Researcher: The starting design is an antibody Fv against a bacterial DUF4186 domain-containing protein.

Target: MDEFDALFRRLAQSRFRSRFRLGPRERAYADAKGRDTIARHAGDFIAARLAPAQPRNDGRQTPMRGHPVFVAQHATGSCCRSCLAKWHGLPAGRALTAPEQARIVALLMRWIDRQMGDVPPPPDQRPPDPPPFGPSRAS

Starting design: VH: QVQLQQWGAGLLKPSETLSLTCAVYGGSLRDSYLSWIRQPPGKGLEWIGEIDQGGTTTYNPSLKSRVTMSVDTSKNQFSLKVSSVTAADTAVYFCARENVGKEYNYVWGKGTTVTVSS VL: QSVLTQPPSASGTPGQRVSISCSGSSSDLGKKIVWWYQQLPGTAPKLLIFFDDKRPSGVPDRFSGSKSGTSASLAISGLRSEDEADYYCAAEDIDTGVAVFGTGTKVTVL

Modelled complex:
Amino acid sequence: MDEFDALFRRLAQSRFRSRFRLGPRERAYADAKGRDTIARHAGDFIAARLAPAQPRNDGRQTPMRGHPVFVAQHATGSCCRSCLAKWHGLPAGRALTAPEQARIVALLMRWIDRQMGDVPPPPDQRPPDPPPFGPSRAS
Amino acid sequence: QVQLQQWGAGLLKPSETLSLTCAVYGGSLRDSYLSWIRQPPGKGLEWIGEIDQGGTTTYNPSLKSRVTMSVDTSKNQFSLKVSSVTAADTAVYFCARENVGKEYNYVWGKGTTVTVSS
Amino acid sequence: QSVLTQPPSASGTPGQRVSISCSGSSSDLGKKIVWWYQQLPGTAPKLLIFFDDKRPSGVPDRFSGSKSGTSASLAISGLRSEDEADYYCAAEDIDTGVAVFGTGTKVTVL
Repeated sequence: MDEFDALFRRLAQSRFRSRFRLGPRERAYADAKGRDTIARHAGDFIAARLAPAQPRNDGRQTPMRGHPVFVAQHATGSCCRSCLAKWHGLPAGRALTAPEQARIVALLMRWIDRQMGDVPPPPDQRPPDPPPFGPSRAS
Repeated sequence: QVQLQQWGAGLLKPSETLSLTCAVYGGSLRDSYLSWIRQPPGKGLEWIGEIDQGGTTTYNPSLKSRVTMSVDTSKNQFSLKVSSVTAADTAVYFCARENVGKEYNYVWGKGTTVTVSS
Repeated sequence: QSVLTQPPSASGTPGQRVSISCSGSSSDLGKKIVWWYQQLPGTAPKLLIFFDDKRPSGVPDRFSGSKSGTSASLAISGLRSEDEADYYCAAEDIDTGVAVFGTGTKVTVL
């Protein structure tokens, strides 16, 4: 995911984009529905709300919170056609192709995956295993 | 195990302000979304609004101009005010708590009957 | 604001399956988060289904939720006399965060 890593570094420099986080309700919904369902929702939302050449209410149609996909769209500059042009080089004025839609969905799911993984597990408090004895072992 | 206890004045005259309070027992307000819902006699449920643990509110647009909700985290309480009441505000008012923490739950208070005299 | 329409009543005999529909006036319910509540006579409502089709702990598995692109449904299998109650769907509007309750369905056990 090298190209997504470069994009995430650019987004981290934006004060507005870098502030988005999944809130407690969005995280609970993502956990309850599972990744595959969230990805299907992302595909449906992008096809219906972003992909058209002239999306209805472009610039205002993506909510700031609620569904995890909507938060991800704001965080990744995928919330409107002008944002897609600025952050992703995808020109306004034409419909997004199926490969372009799939790439946006993959990016959104990558961002959601990162958010769901941000809560570290509790530290393992068991002592480390002792080192093996001797110079080598047959396995 | 979480319980809600609610209270407030049950009889009002037109133009007065309805004020209700709900206390949460057996849980904190963390990861919680706190709601008020009303039910006129013999009618269905009407959502009034929601407040989150940080104080962010969302209101029913038909009531928004008259409704204020607040949260007092030090008392584990949240409140509803409805200004300029009329007979149309006569209802049973319920508080409710959604918790989205480790185990999802959604608990309702027992209701407070509010009557606005004609 | 959206209106969530439910049938005003539904009925069945003990052991039957009863289904209750919930539909929005403007078609996009499949993209909304849906809850279902039971209200026994004279009591406060109780959660039956959250997040479209999830049951909280303590709700019997004979209650199930489903959602399609235009509607949501609550099913009660193995109908019992204690299931006689009013049932409400609720949904959160994805654009505004405003919640709306359905019109309610009275279930009668014959």

How does it sit?

Modeller: Every structure and outcome here is a computed prediction, with no measured affinity behind it. Antibody residues carry HC or LC, for heavy or light chain, and are numbered sequentially along each chain; unprefixed residues are the target's.

The Fv covers a positively charged patch. HC E50 and HC E98 form salt bridges with R25, LC D52 and LC D53 with K33, and LC D95 with R49. HC Y33, HC V100, LC I33, LC F51 and LC K54 lie along the helical stretch from P24 to K33, while LC I94 meets F70.

Researcher: What happens with HC V100W/LC K54I?

Modeller: HC V100, in CDR-H3, rests against P24, R25 and A28. LC K54, in CDR-L2, touches A32 and hydrogen-bonds to its backbone. Predicted binding is much weaker, and no reliable pose emerges. Tryptophan may be too bulky there, and isoleucine's side chain cannot hydrogen-bond, but their effects cannot be separated.

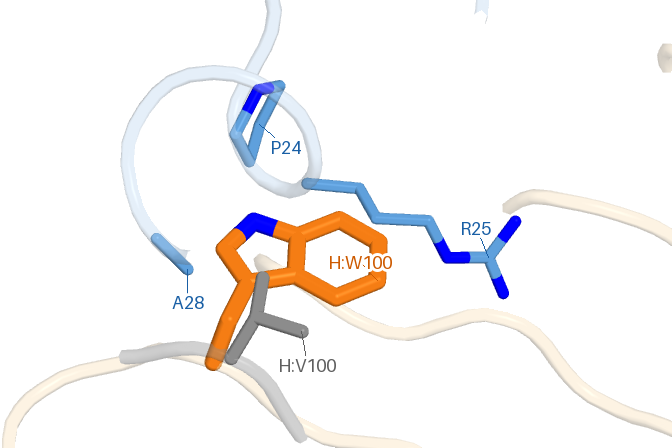
HC V100W is overlaid on the earlier pose, with the old side chain gray, the new one orange, and target P24, R25 and A28 blue. In every panel, a dashed line is a polar contact in that particular model; the text follows the consensus of the predictions, so the two can differ.

Researcher: And HC Y33E/LC D52W?

Modeller: The CDR-H1 tyrosine lies against R25, and the CDR-L2 aspartate pairs with K33. This mutant has far lower predicted affinity than the start. Its placement is uncertain, but losing aromatic packing and a salt bridge together plausibly outweighs any attraction the glutamate adds.

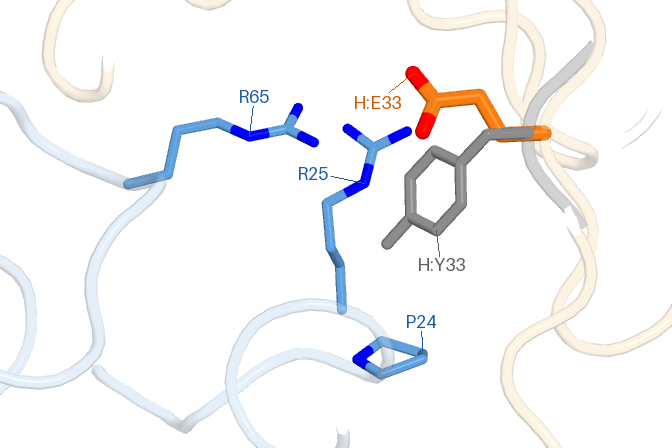
HC Y33E is superposed on the earlier pose beside target P24, R25 and R65.

Researcher: What about HC D52N/HC T56R, in CDR-H2?

Modeller: Neither original residue touches the target consistently. Predicted binding is much weaker, with no dependable pose. The starting contacts don't explain this, though a more positive loop may suit a basic surface poorly.

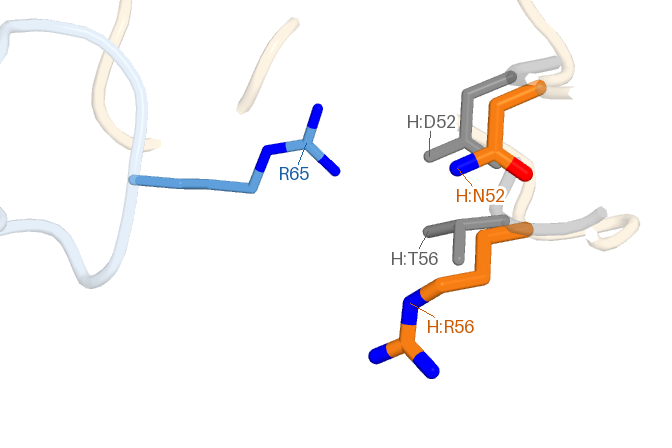
HC D52N/HC T56R is overlaid on the earlier pose near target R65.

Researcher: How does LC D53H/LC K54V fare?

Modeller: These CDR-L2 neighbours supply a salt bridge to K33 and a hydrogen bond to the A32 backbone. Predicted affinity is far lower, and the complex has no clear arrangement. Mostly neutral histidine and nonpolar valine probably cannot replace those polar links.

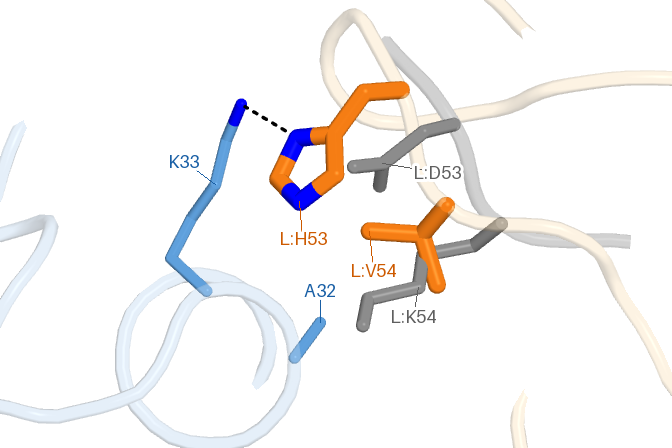
LC D53H/LC K54V is shown with target A32 and K33.

Researcher: And HC V100T/LC I33R/LC D53Y/LC I94P?

Modeller: HC V100 contacts P24, R25 and A28, LC I33 in CDR-L1 meets Y29, LC D53 pairs with K33, and LC I94 in CDR-L3 touches F70. Predicted binding is far weaker, so the start remains the best design so far. No trustworthy pose results. Removing an acid, adding a positive charge and constraining a loop with proline could each contribute.

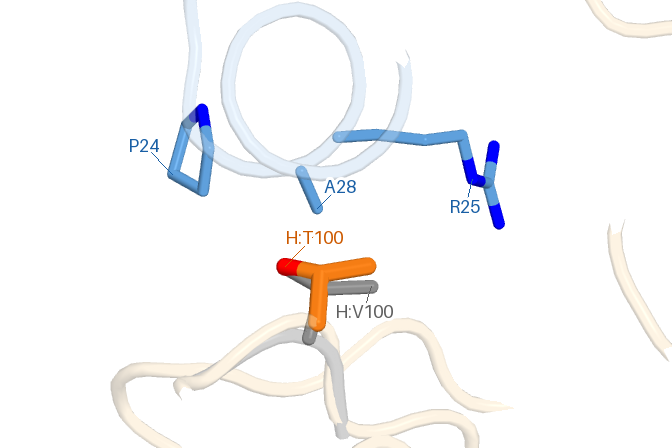
HC V100T is placed on the earlier pose beside target P24, R25 and A28.

Researcher: What does HC Y33R/LC E92Q do?

Modeller: HC Y33 lies against R25, which LC E92 in CDR-L3 only grazes. Predicted affinity is much higher, and both substitutions carry forward.

The Fv repositions. LC Q92 hydrogen-bonds to R25, HC E98 and LC W35 gain packing against it, and HC D31 reaches P24. HC R33 also touches R25, despite the nearby positive charges of R25 and R65, while HC E50 loses its salt bridge. A closer fit around R25 may outweigh those costs, though neither substitution can be credited alone.

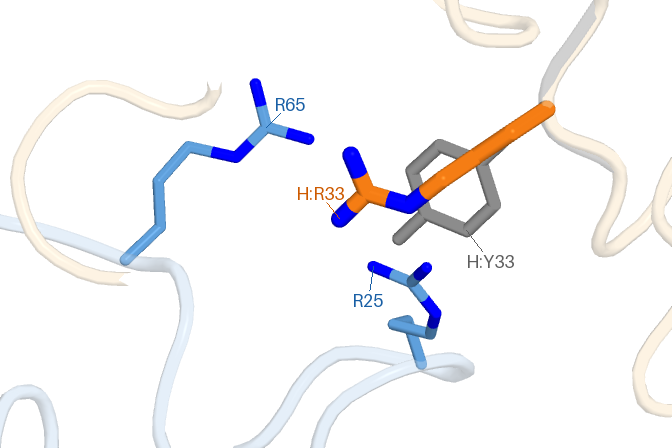
HC Y33R appears with target R25 and R65, the old binder overlaid on the new pose.

Researcher: What about adding HC L34F?

Modeller: This CDR-H1 leucine has no persistent target contact. Predicted binding is stronger, making this the best design so far. Phenylalanine has no persistent contact either, so the interface offers no explanation; the larger ring might support the loop from within.

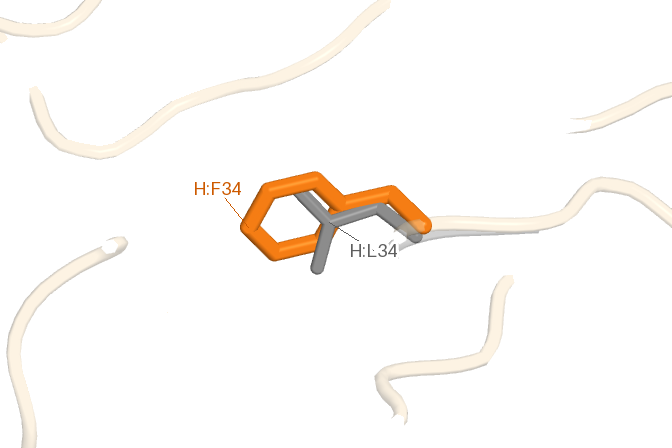
HC L34F is shown with no target residue close enough to draw.

Researcher: And HC R33Y/HC T56R/LC Q92W/LC G97L on top of that?

Modeller: HC R33 touches R25, HC T56 skims R65, LC Q92 hydrogen-bonds to R25, and LC G97 in CDR-L3 makes no lasting contact. Predicted affinity is higher, and all four substitutions are kept.

The pose moves again. The restored HC Y33 lies against R25 and hydrogen-bonds to its backbone, and HC E50 regains its salt bridge. LC W92 covers R25 and G66, while LC L97 and HC R56 meet R65, the latter despite their shared charge. HC D52 loses a salt bridge to R65, and LC W35 and LC F51 come away from R25. The gain plausibly comes from new packing on the arginines, whose long stems and flat tips suit nonpolar and aromatic neighbours.

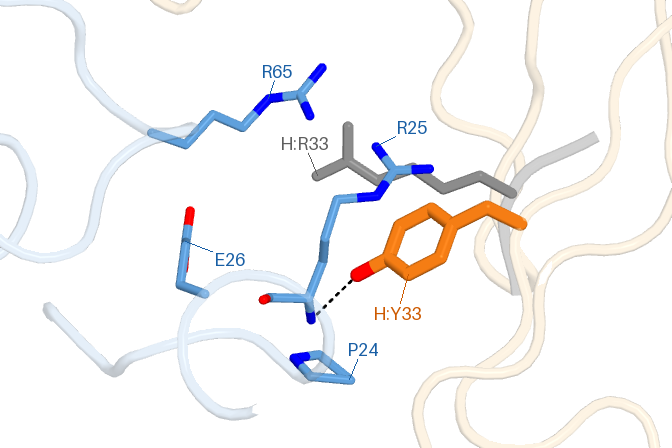
HC R33Y is shown among target P24, R25, E26 and R65.

Researcher: How does HC R56S/LC W92H compare with that design?

Modeller: The arginine leans on R65, and the tryptophan on R25 and G66. Replacing both gives much weaker predicted binding. HC S56 only brushes R126, and LC H92 scarcely reaches R25. The smaller side chains probably give up useful packing, though this mutant alone cannot say which matters more.

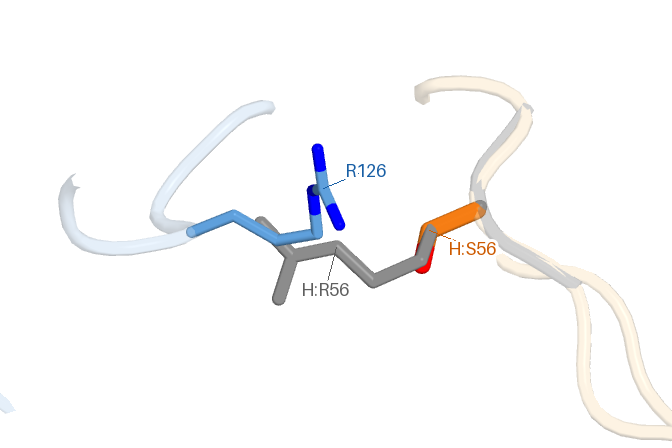
HC R56S appears near target R126, with the old binder superposed on the new pose.

Researcher: What about HC R56Y/LC D53F?

Modeller: HC R56 contacts R65, and LC D53 pairs with K33. Predicted affinity is far lower. In a shifted pose, HC Y56 meets R137 and LC F53 hardly touches A32 and K33. The hydrogen bonds from LC F51 to K33 and LC K54 to A32 also disappear, suggesting that the aspartate helps hold CDR-L2 in place.

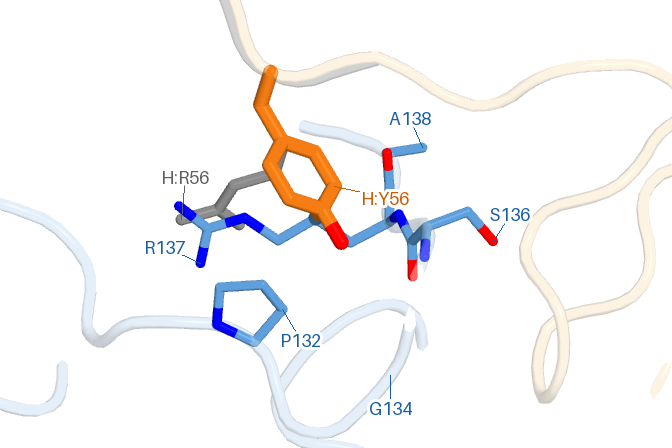
HC R56Y appears near target P132, S136 and R137, with the old binder overlaid on the new pose.

Researcher: And HC L29F/LC F51N/LC W92L/LC I94F?

Modeller: HC L29, in CDR-H1, has no regular contact. LC F51 spans A28, Y29 and A32, with a backbone hydrogen bond to K33. LC W92 covers R25 and G66, and LC I94 now sits against F45, H67 and F70. The mutant's predicted binding is much weaker.

LC N51 keeps only the hydrogen bond, LC L92 just grazes R25, and HC V100 loses R25. HC F29 stays out of contact. LC F94 meets Y29, G66, H67 and F70, and HC Q53 gains P123, but these apparently cannot make up for the lost aromatic packing.

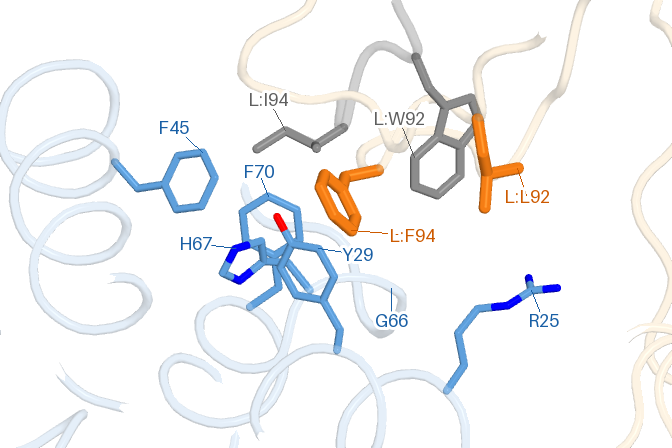
LC W92L/LC I94F is shown with target R25, Y29, F45, G66, H67 and F70.

Researcher: What comes of HC R56S/HC V100T?

Modeller: The arginine rests on R65, and the valine on P24, R25 and A28. Predicted affinity is about the same, and the mutant is not adopted. Serine nearly loses R65, threonine keeps the similarly shaped valine's contacts, and HC Y33 gains P24. HC R56 therefore looks dispensable, which points to LC W92H as the likelier cause of the earlier loss alongside HC R56S.

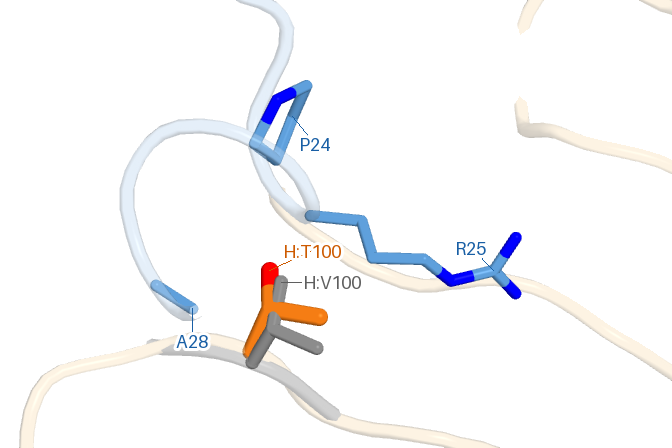
HC V100T is shown against target P24, R25 and A28.

Researcher: And HC V100A alone?

Modeller: The valine again starts against P24, R25 and A28. Predicted binding is essentially unchanged, so valine stays. The pose adjusts, with alanine keeping P24 and R25 but losing A28. HC Y33 picks up P24, which may compensate.

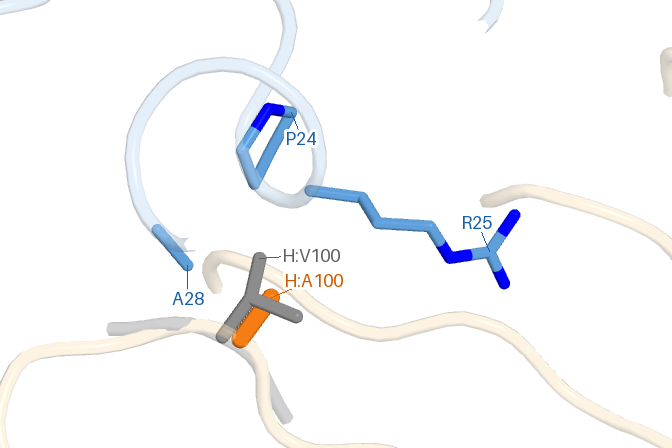
HC V100A appears with target P24, R25 and A28, the old binder placed on the new pose.

Researcher: What about HC Y33R/HC E98M/LC I33V/LC D53S?

Modeller: HC Y33 and HC E98, the latter in CDR-H3, hold R25; LC I33 touches Y29, and LC D53 pairs with K33. Predicted affinity is far lower, without a reliable pose. Since HC R33 featured in an earlier improvement, I suspect the loss of two salt-bridging acids, though arginine may also fit this background less well.

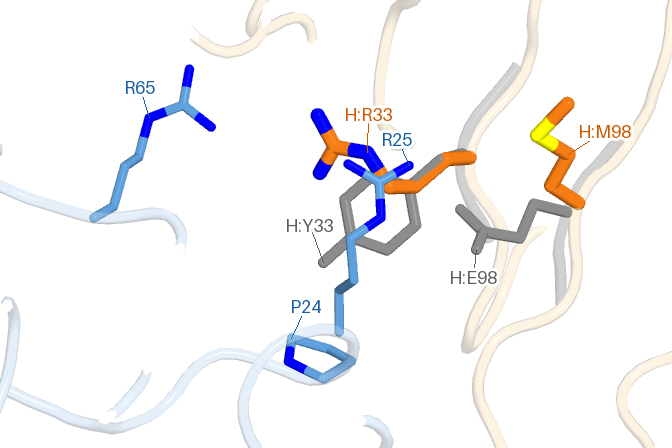
HC Y33R/HC E98M is overlaid on the earlier pose near target P24, R25 and R65.

Researcher: How does HC K102R/LC D95A do?

Modeller: The CDR-H3 lysine has no stable contact, while the CDR-L3 aspartate pairs with R49 and touches P63. Binding is predicted to be much weaker. The Fv shifts, HC R102 merely brushes R25, and LC A95 holds no contact. Losing the R49 salt bridge is the likelier cause, although it isn't isolated.

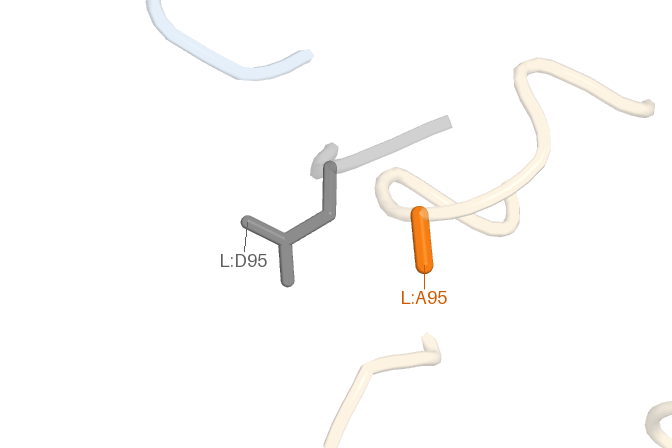
LC D95A is shown with the old binder on the new pose and no target residue near enough to draw.

Researcher: And LC L97Q?

Modeller: That leucine lies against R65. With glutamine, predicted affinity is much lower. The pose changes, and LC Q97 finds no steady partner. This single substitution suggests that nonpolar packing against R65 helps seat CDR-L3.

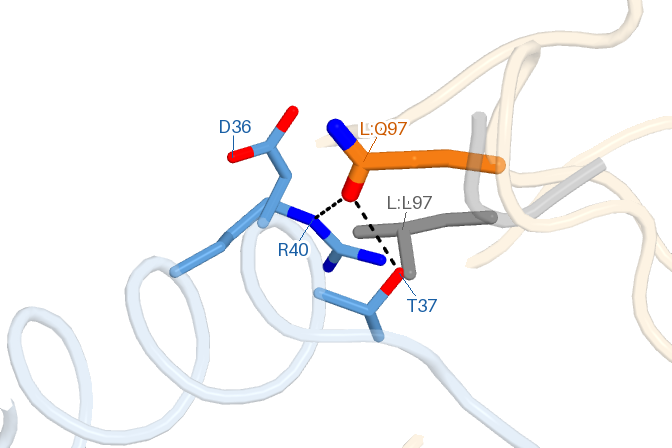
LC L97Q appears near target D36, T37 and R40, with the old binder superposed on the new pose.

Researcher: Which design is best overall?

Modeller: The one carrying HC L34F/HC T56R/LC E92W/LC G97L, with HC Y33 back to its original identity. Its modelled interface is confident, and its predicted binding is far stronger than the start's.

Final design: VH: QVQLQQWGAGLLKPSETLSLTCAVYGGSLRDSYFSWIRQPPGKGLEWIGEIDQGGRTTYNPSLKSRVTMSVDTSKNQFSLKVSSVTAADTAVYFCARENVGKEYNYVWGKGTTVTVSS VL: QSVLTQPPSASGTPGQRVSISCSGSSSDLGKKIVWWYQQLPGTAPKLLIFFDDKRPSGVPDRFSGSKSGTSASLAISGLRSEDEADYYCAAWDIDTLVAVFGTGTKVTVL

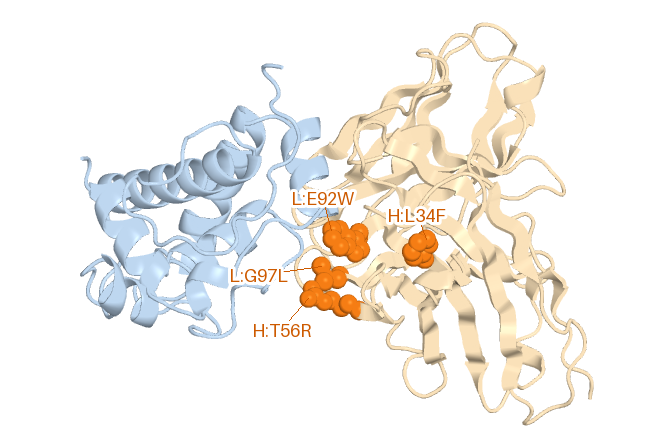
The whole final complex shows the target in pale blue, the binder in pale orange, and side chains that differ from the start as orange spheres.

Researcher: So what does this target want from a binder?

Modeller: The predictions favor acids facing its basic residues: HC E50 and HC E98 at R25, LC D52 and LC D53 at K33, and LC D95 at R49. They also favor aromatic packing, from HC Y33 and LC W92 around R25 and from LC F51 along the helix. Aliphatic side chains complete the interface, with LC I33 on Y29, LC I94 among F45, H67 and F70, and LC L97 on R65.

Most of these preferences are inferred from contacts and combined substitutions; the clearest individual ones are leucine over glutamine at LC 97 and, away from the target, phenylalanine over leucine at HC 34. HC 56 appears to tolerate serine, and HC 100 accepts valine, threonine or alanine. The predictions argue against removing the acids that anchor this pose, shrinking the light-chain aromatics, making LC 97 polar and, less certainly, putting a bulky ring at HC 100.